The target is a WG repeat-containing protein from Eubacteriales.

Target sequence: MQNRIYYVYDADSNTLYETEGSSGPAESIPANLPIDKLLAVQKGTLVDETEDAGGLTWYPDEGTPYAIASRAGTLVTNFVYQAAAMSTDKLIAVQNGTGNWGYVNETGEEVIPCEYRPILHYGHTELSYPAPELFGFVVLQDESGQYLVKDVVGKTLIRAGQYEKLAPSLQQNCFWAQQSGMWGLLDLSAFL

Starting binder sequence: MKRLIVEANGYRVEIEVPDELYEALKELDQDEAMRILDKYWPAFYLGDFDDEDLEEILEEIRR

Co-folded model of the target and the binder:
């Protein structure tokens, strides 16, 4: 059984707490930092569960907005995002109040503004989320459904509408691009 | 379905592949397996890998 770890930010102590969300009572402890990716965090409520073989437990406040924390556990945005997903060590996807997706970096900068729609979730056919950053790139779909590619600082590498579909290649700095139903390989090394 | 770990560009990427494809890829050396996986990577990445893709990739491996 895999344990789920969740994080709650306590503003009074300026501390990020982690809790192992297993099948029993739990205790929240200060997060073991740094962690391997950016975090989306919520405020929460502290509950005393010591009588149930647990401890003091932070529960996130349901339905409240998220903030982004760096891998060092420092908040780098306000609590303003409706959702967040697909985090890596470089970027995390964030959803604004209108339902559009963008990406925030470790310093809290929206390097890709919340103007994009989700694409097929990696490995999930019933859910659509924005693609995670992969190999230093982000594949995006604009409001028209056109594919484009940006890097981790938001620079456009492949403009919207140049190709029918785009996917990263397993080859360094390369992308597969579809045109007229046929896939070809693009080498973006000159732009990197 | 089996989980396949692909190492590329300094990343470890995990995908799920049909059991038959997993076993066929295991028979190849790493460079050939990576070449074939990359050729079909858009279908895995976009989530539209289907039975026709499976038949084609297996035929290529067994050539």
């Amino acid at each position: 059984m895999q344990n789920r770890i969740y994080y709650v930010y306590d503003a009074d102590s300026n501390t990020l707490y982690e809790t192992e969300g297993s099948s029993g009572p739990a205790e929240s402890i200060p997060a073991n930092l740094p962690i391997d990716k950016l975090l989306a965090v919520q405020k929460g409520t502290l509950v005393d569960e010591t009588e149930d073989a647990g401890g003091l437990t932070w529960y996130p406040d349901e339905g409240t907005p998220y903030a982004i924390a760096s891998r060092a556990g420092t908040l780098v945005t306000n609590f303003v995002y409706q959702a967040a997903a697909m985090s890596t060590d470089k970027l995390i996807a964030v959803q604004n109040g209108t339902g559009n997706w963008g990406y925030v970096n470790e310093t809290g900068e929206e390097v890709i503004p919340c103007e994009y729609r989700p694409i097929l979730h990696y490995g999930h056919t019933e859910l659509s989320y924005p693609a995670p950053e992969l190999f230093g790139f982000v594949v995006l779909q604009d409001e028209s459904g056109q594919y484009l590619v940006k890097d981790v600082v938001g620079k456009t590498l492949i403009r919207a509408g140049q190709y029918e579909k785009l996917a990263p290649s397993l080859q360094q700095n390369c992308f597969w691009a579809q045109q007229s139903g046929m896939w070809g390989l693009l080498d973006l090394s000159a732009f990197l | 379905m089996k989980r396949l770990i692909v190492e590329a560009n300094g990343y470890r990427v995990e995908i799920e592949v049909p059991d038959e494809l997993y076993e066929a890829l295991k028979e190849l050396d790493q460079d050939e397996a990576m070449r074939i996986l990359d050729k079909y990577w858009p279908a895995f990445y976009l989530g539209d890998f289907d039975d026709e893709d499976l038949e084609e990739i297996l035929e290529e491996i067994r050539r």

All structures and binding effects described here are computed, not measured.

## Positions 39 and 46

Q: In the binder's second helix, Lys39 grazes the target's Trp176, and Leu46 rests against its Lys165 and Trp183. What does p.Lys39Arg + p.Leu46Glu do?

A: The variant is a far poorer predicted binder, with no reliable pose. Losing leucine's nonpolar cover over Trp183 may be costly, but the two mutations cannot be judged separately. The starting design stays the template for further mutations.

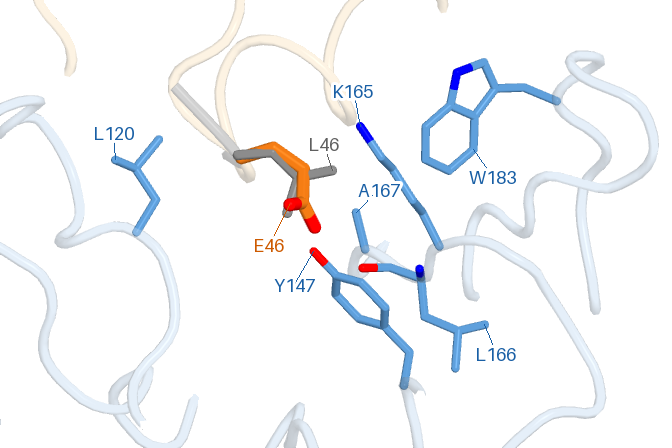
p.Leu46Glu overlaid on the template's pose near target Lys165 and Trp183, with old side chains gray, new ones orange and target residues blue. Here and below, any dashes link polar atoms that lie close in one sampled model; some don't hold up in repeat predictions, and the text doesn't count them.

## Positions 45 and 46

Q: Binder Tyr45, next to Leu46, packs against target Tyr122, Val139, Ala167 and Pro168. How does p.Tyr45Phe + p.Leu46Glu fare?

A: The modelled interface deteriorates sharply, and no dependable pose emerges. Glu46, shared with the previous variant, is a suspect, though the missing tyrosine hydroxyl could also matter.

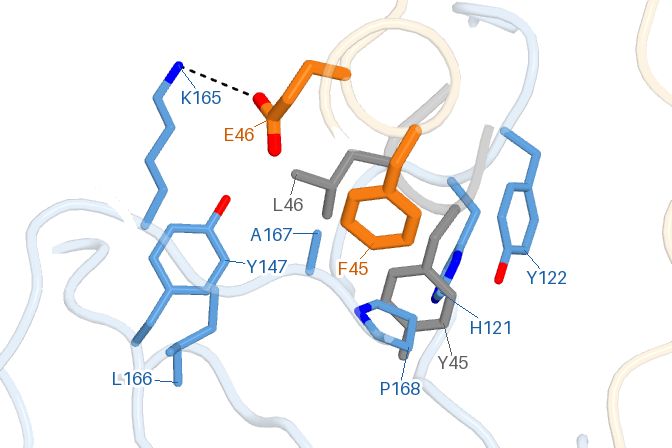
p.Tyr45Phe + p.Leu46Glu near target Tyr122, Lys165, Ala167 and Pro168.

## Position 45

Q: What if p.Tyr45His alone changes the ring on that largely nonpolar patch?

A: This is a much poorer predicted binder. Histidine keeps target Ala167 and Pro168 but loses Tyr122 and Val139, probably because its smaller, more polar ring cannot span the patch.

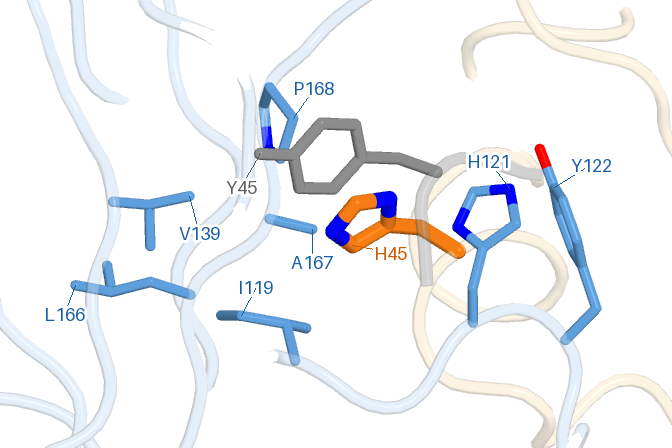
p.Tyr45His with target Tyr122, Val139, Ala167 and Pro168.

## Position 8

Q: Ala8, on the binder's first strand, nestles against target Phe135 and Leu170. What follows from p.Ala8Phe?

A: The modelled interface deteriorates badly. Phenylalanine touches the same residues, but binder Val13 loses target Tyr122, suggesting that the added bulk shifts the binder's strands.

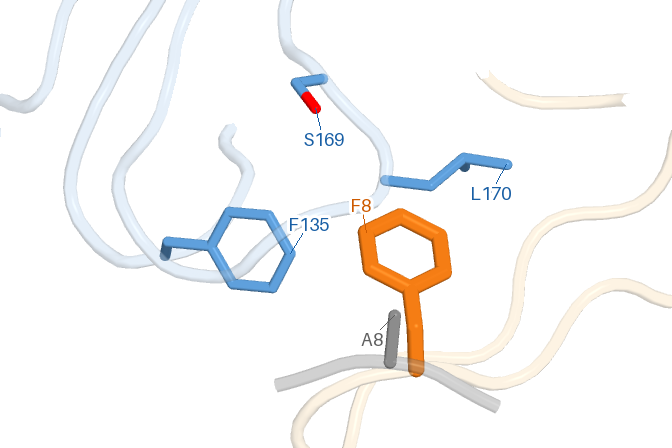
p.Ala8Phe beside target Phe135 and Leu170.

## Position 48

Q: Asp48, in a binder loop, forms a salt bridge with target Lys165. What is the effect of p.Asp48Glu?

A: The variant is a far better predicted binder and becomes the template. The salt bridge persists, while binder Tyr11 gains packing with target Glu133 and binder Tyr45 with target Leu134. Glutamate's extra reach may preserve the charge pair while letting the binder settle more comfortably.

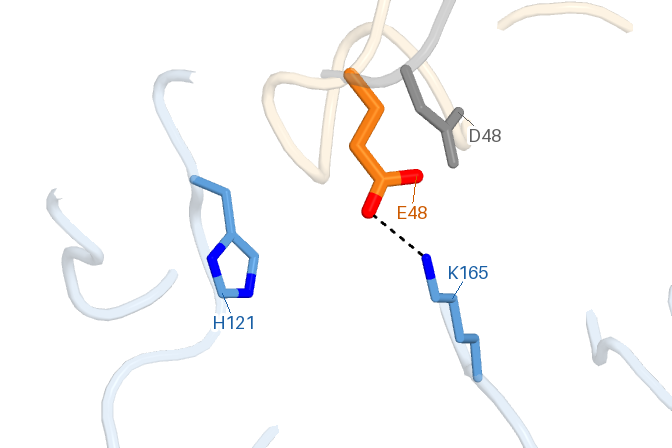
p.Asp48Glu with target Lys165 and His121.

## Position 41

Q: The binder's helical Trp41 lies against target Leu170 and hydrogen-bonds to the backbone of Pro168. What does p.Trp41His bring?

A: It gives a much poorer predicted binder. Histidine retains both interactions and adds packing on Pro168, and binder Val13 reaches Leu170. However, binder Val6 and Ala8 lose Leu170, and Ala8 also loses target Phe135. With these neighbours, the smaller ring seems to unsettle the first strand.

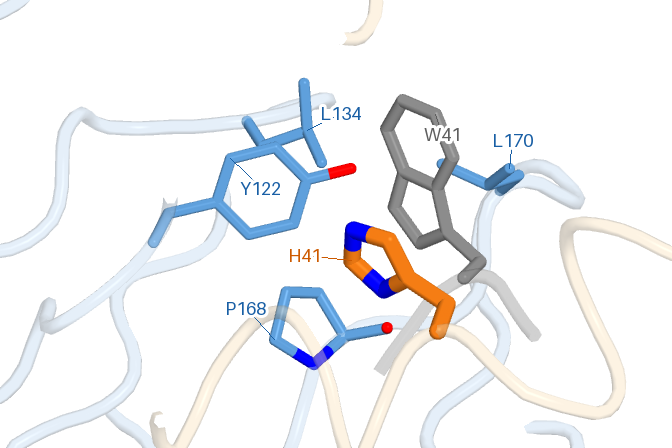
p.Trp41His among target Tyr122, Leu134, Pro168 and Leu170.

## Positions 38 and 39

Q: Binder Asp38 hydrogen-bonds to target Ser169, Gln171, Trp176 and the Leu170 backbone, and packs against Leu170 and Trp176. Neighbouring Lys39 only brushes Trp176. How does p.Asp38Met + p.Lys39His compare?

A: The modelled interface deteriorates severely, leaving no credible pose. Methionine cannot reproduce the carboxylate's hydrogen bonds, a likely explanation, although His39 may contribute.

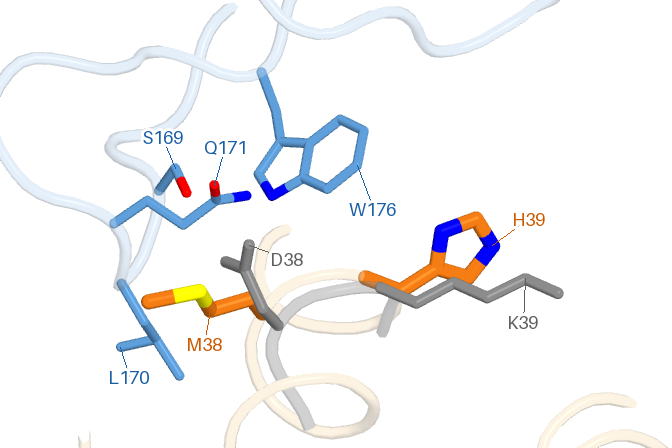
p.Asp38Met + p.Lys39His overlaid on the template's pose near target Ser169, Leu170, Gln171 and Trp176.

## Position 37

Q: Leu37, in the same binder helix, makes slight contact with target Leu170. What happens with p.Leu37Glu?

A: A far poorer predicted binder results, without a trustworthy pose. So slight a contact hardly explains this. A charge may be unwelcome beside Leu170, or leucine may support the binder's own fold.

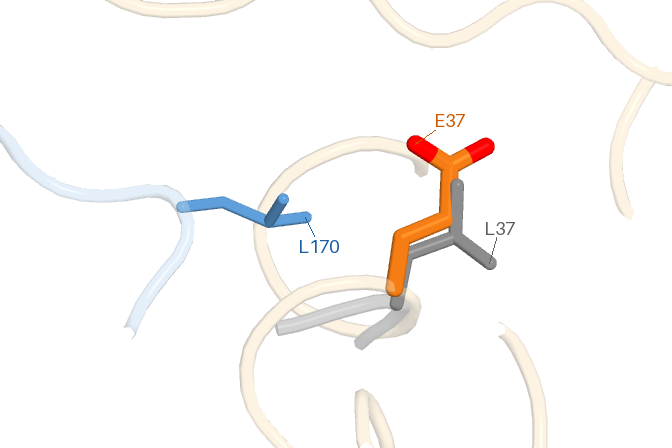
p.Leu37Glu overlaid on the template's pose beside target Leu170.

## Position 30

Q: Gln30, earlier in that helix, has no lasting contact with the target. What comes of p.Gln30Glu?

A: The modelled interface holds about level, and the template is kept. Glutamate also stays clear of the target, which probably explains the tolerance, though binder Tyr45 loses a contact with target Ala131.

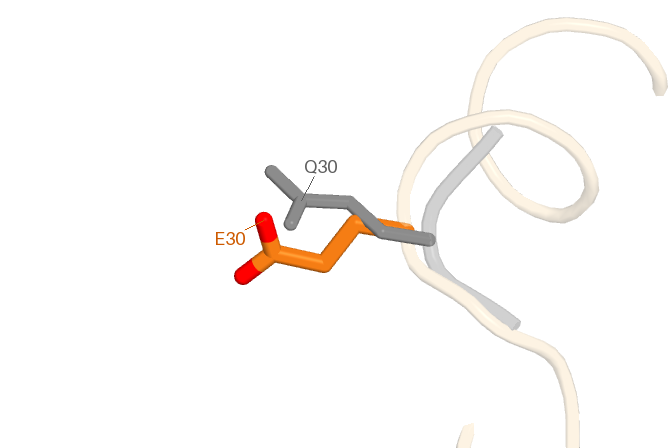
p.Gln30Glu, with no target residue close enough to draw.

## Position 8 again

Q: How does p.Ala8Met, placing a flexible chain where alanine meets target Phe135 and Leu170, perform?

A: It is a much poorer predicted binder. Methionine keeps Leu170 but trades Phe135 for Pro168. Binder Asn9 loses hydrogen bonds to the target backbone at Leu170 and Gln172, and binder Tyr11 loses its bond to target Glu133. Together with Phe8, this suggests there is little room here.

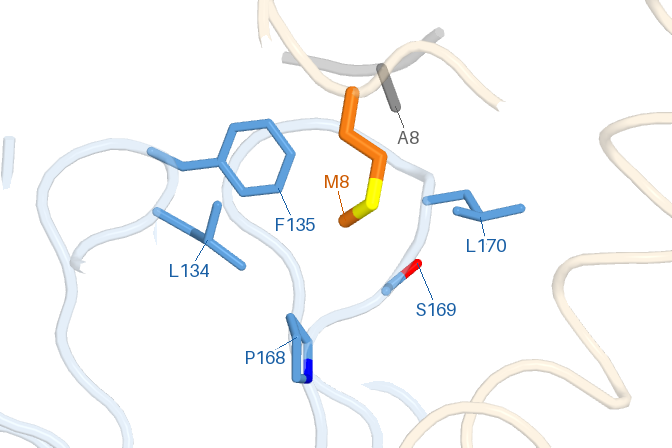
p.Ala8Met near target Phe135, Pro168 and Leu170, with the old binder overlaid on the new pose.

## Positions 34 and 41

Q: The binder's helical Met34 and Trp41 both touch target Leu170, and Trp41 also bonds to the Pro168 backbone. What does p.Met34Ile + p.Trp41His do?

A: The modelled interface improves, and both mutations join Glu48 in the template. Ile34 still contacts Leu170. His41 keeps tryptophan's interactions, packs on target Pro168 and Tyr122, and hydrogen-bonds to Tyr122. Binder Val13 gains target Phe135, while binder Val6 loses Leu170 and Tyr45 loses target Ala131 and Leu134.

Since His41 alone was harmful on the same template, its effect appears to depend on position 34. The branched isoleucine may reseat the helix so that histidine reaches Tyr122, but Ile34 is never tried alone.

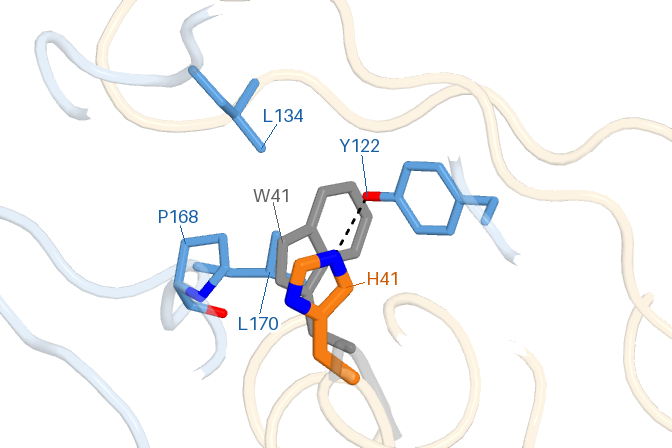
p.Trp41His with target Tyr122, Leu134, Pro168 and Leu170.

## Positions 11 and 45

Q: Tyr11, on the binder's second strand, packs along target Glu133, Leu134 and Phe135, and hydrogen-bonds to Lys90, Glu133 and the backbone of Phe135 and Gly136. Binder Tyr45 still covers the patch around target Val139. What about p.Tyr11Val + p.Tyr45Met?

A: The variant is a far poorer predicted binder and finds no convincing pose. Both sites lose an aromatic ring and a hydroxyl, so either mutation could be responsible.

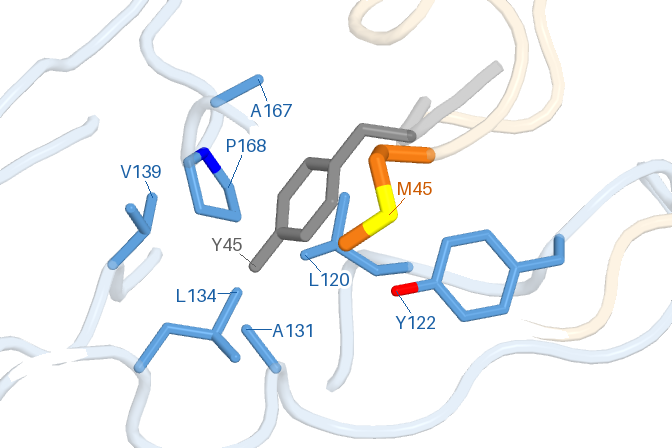
p.Tyr45Met near target Tyr122, Val139, Ala167 and Pro168.

## Positions 11 and 37

Q: Binder Tyr11 makes that hydrogen-bond network, and Leu37 now packs against target Leu170. How does p.Tyr11Phe + p.Leu37Ile fare?

A: The modelled interface deteriorates greatly. Phe11 keeps only its packing with target Leu134, and Ile37 scarcely reaches Leu170. Binder Ala8 and Val13 lose target Phe135, and Asn9 loses its bond to the target's Gln172 backbone. The missing hydroxyl is a plausible cause, though Ile37 may share the blame.

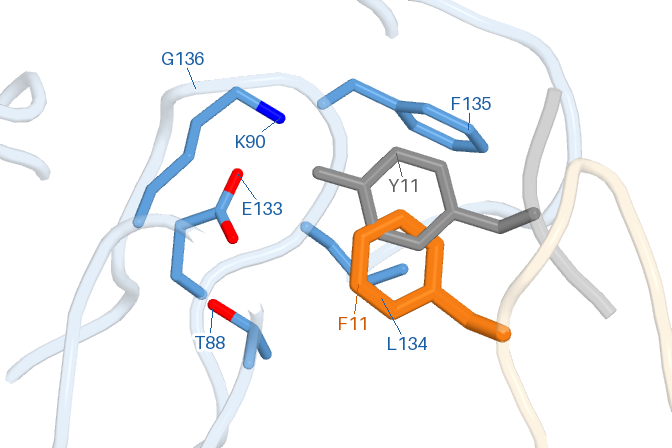
p.Tyr11Phe with target Lys90, Glu133, Leu134, Phe135 and Gly136.

## Position 44

Q: The binder's helical Phe44 lightly touches target Tyr122 and Gly123. What does adding a hydroxyl with p.Phe44Tyr do?

A: The result is a much poorer predicted binder. Tyr44 packs against Tyr122, but binder Asn9 loses its bond to the target's Leu170 backbone, and binder Tyr11 lets go of target Glu133. The local gain may tilt the binder at the expense of contacts elsewhere.

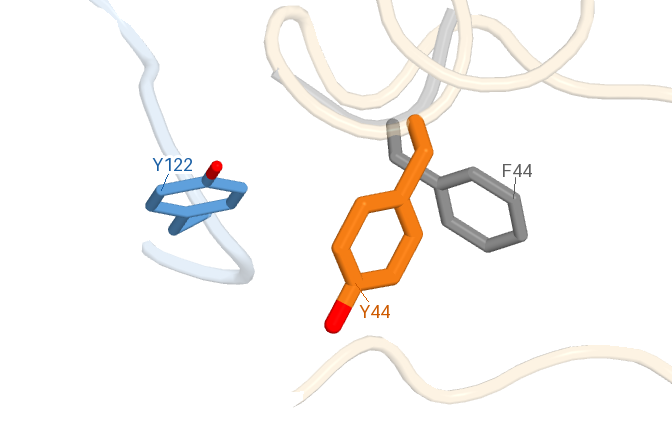
p.Phe44Tyr beside target Tyr122.

## Position 48 again

Q: Binder Glu48 pairs with target Lys165. What follows from p.Glu48Trp?

A: The modelled interface deteriorates steeply, and no reliable pose remains. Tryptophan is bulky and cannot form the salt bridge that both aspartate and glutamate make, which likely accounts for the loss.

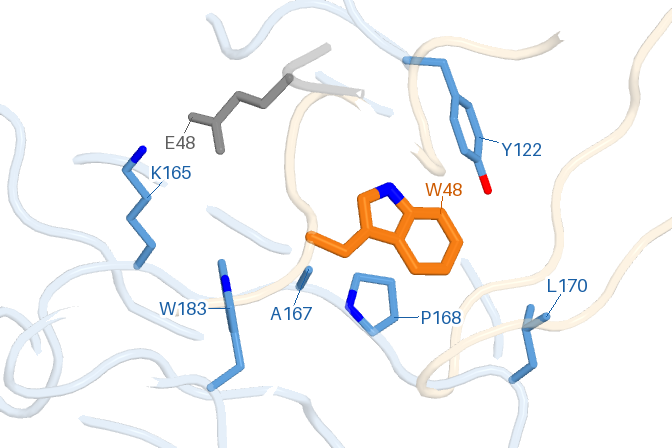
p.Glu48Trp overlaid on the template's pose near target Lys165 and Trp183.

## What the target wants

The best design carries p.Met34Ile + p.Trp41His + p.Asp48Glu. It has a confidently modelled interface and is a far better predicted binder than the start.

Final binder sequence: MKRLIVEANGYRVEIEVPDELYEALKELDQDEAIRILDKYHPAFYLGEFDDEDLEEILEEIRR

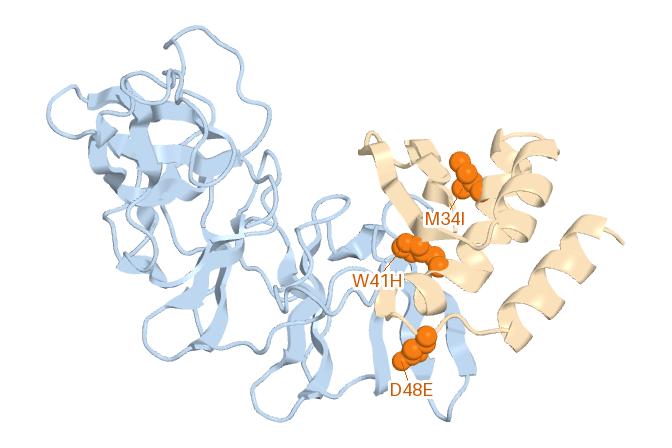
The final complex, with the target pale blue, the binder pale orange and the changed side chains as orange spheres.

The predictions favor a nonpolar surround for target Leu170, supplied by binder Ala8, Ile34 and Leu37, with position 8 kept small. His41 completes it and bonds to target Tyr122, but is favored only alongside Ile34. Further along the helix, the large ring of Tyr45 covers target Tyr122, Val139, Ala167 and Pro168, while Pro42 and Leu46 lie against target Trp183.

Polar anchors flank this packing. Binder Asp38 bonds to the target's Ser169–Gln171 loop and Trp176, Asn9 to that loop's backbone, and Tyr11 to the target's Lys90 and Glu133–Gly136 stretch. Opposite target Lys165, the predictions favor an acid at binder position 48, with glutamate well ahead of aspartate.

They disfavor bulk at binder position 8, charge at 37, tyrosine at 44, histidine at 45 and tryptophan at 48. Replacing Tyr11, Asp38 or Leu46 also looks risky, though that evidence comes only from paired mutations.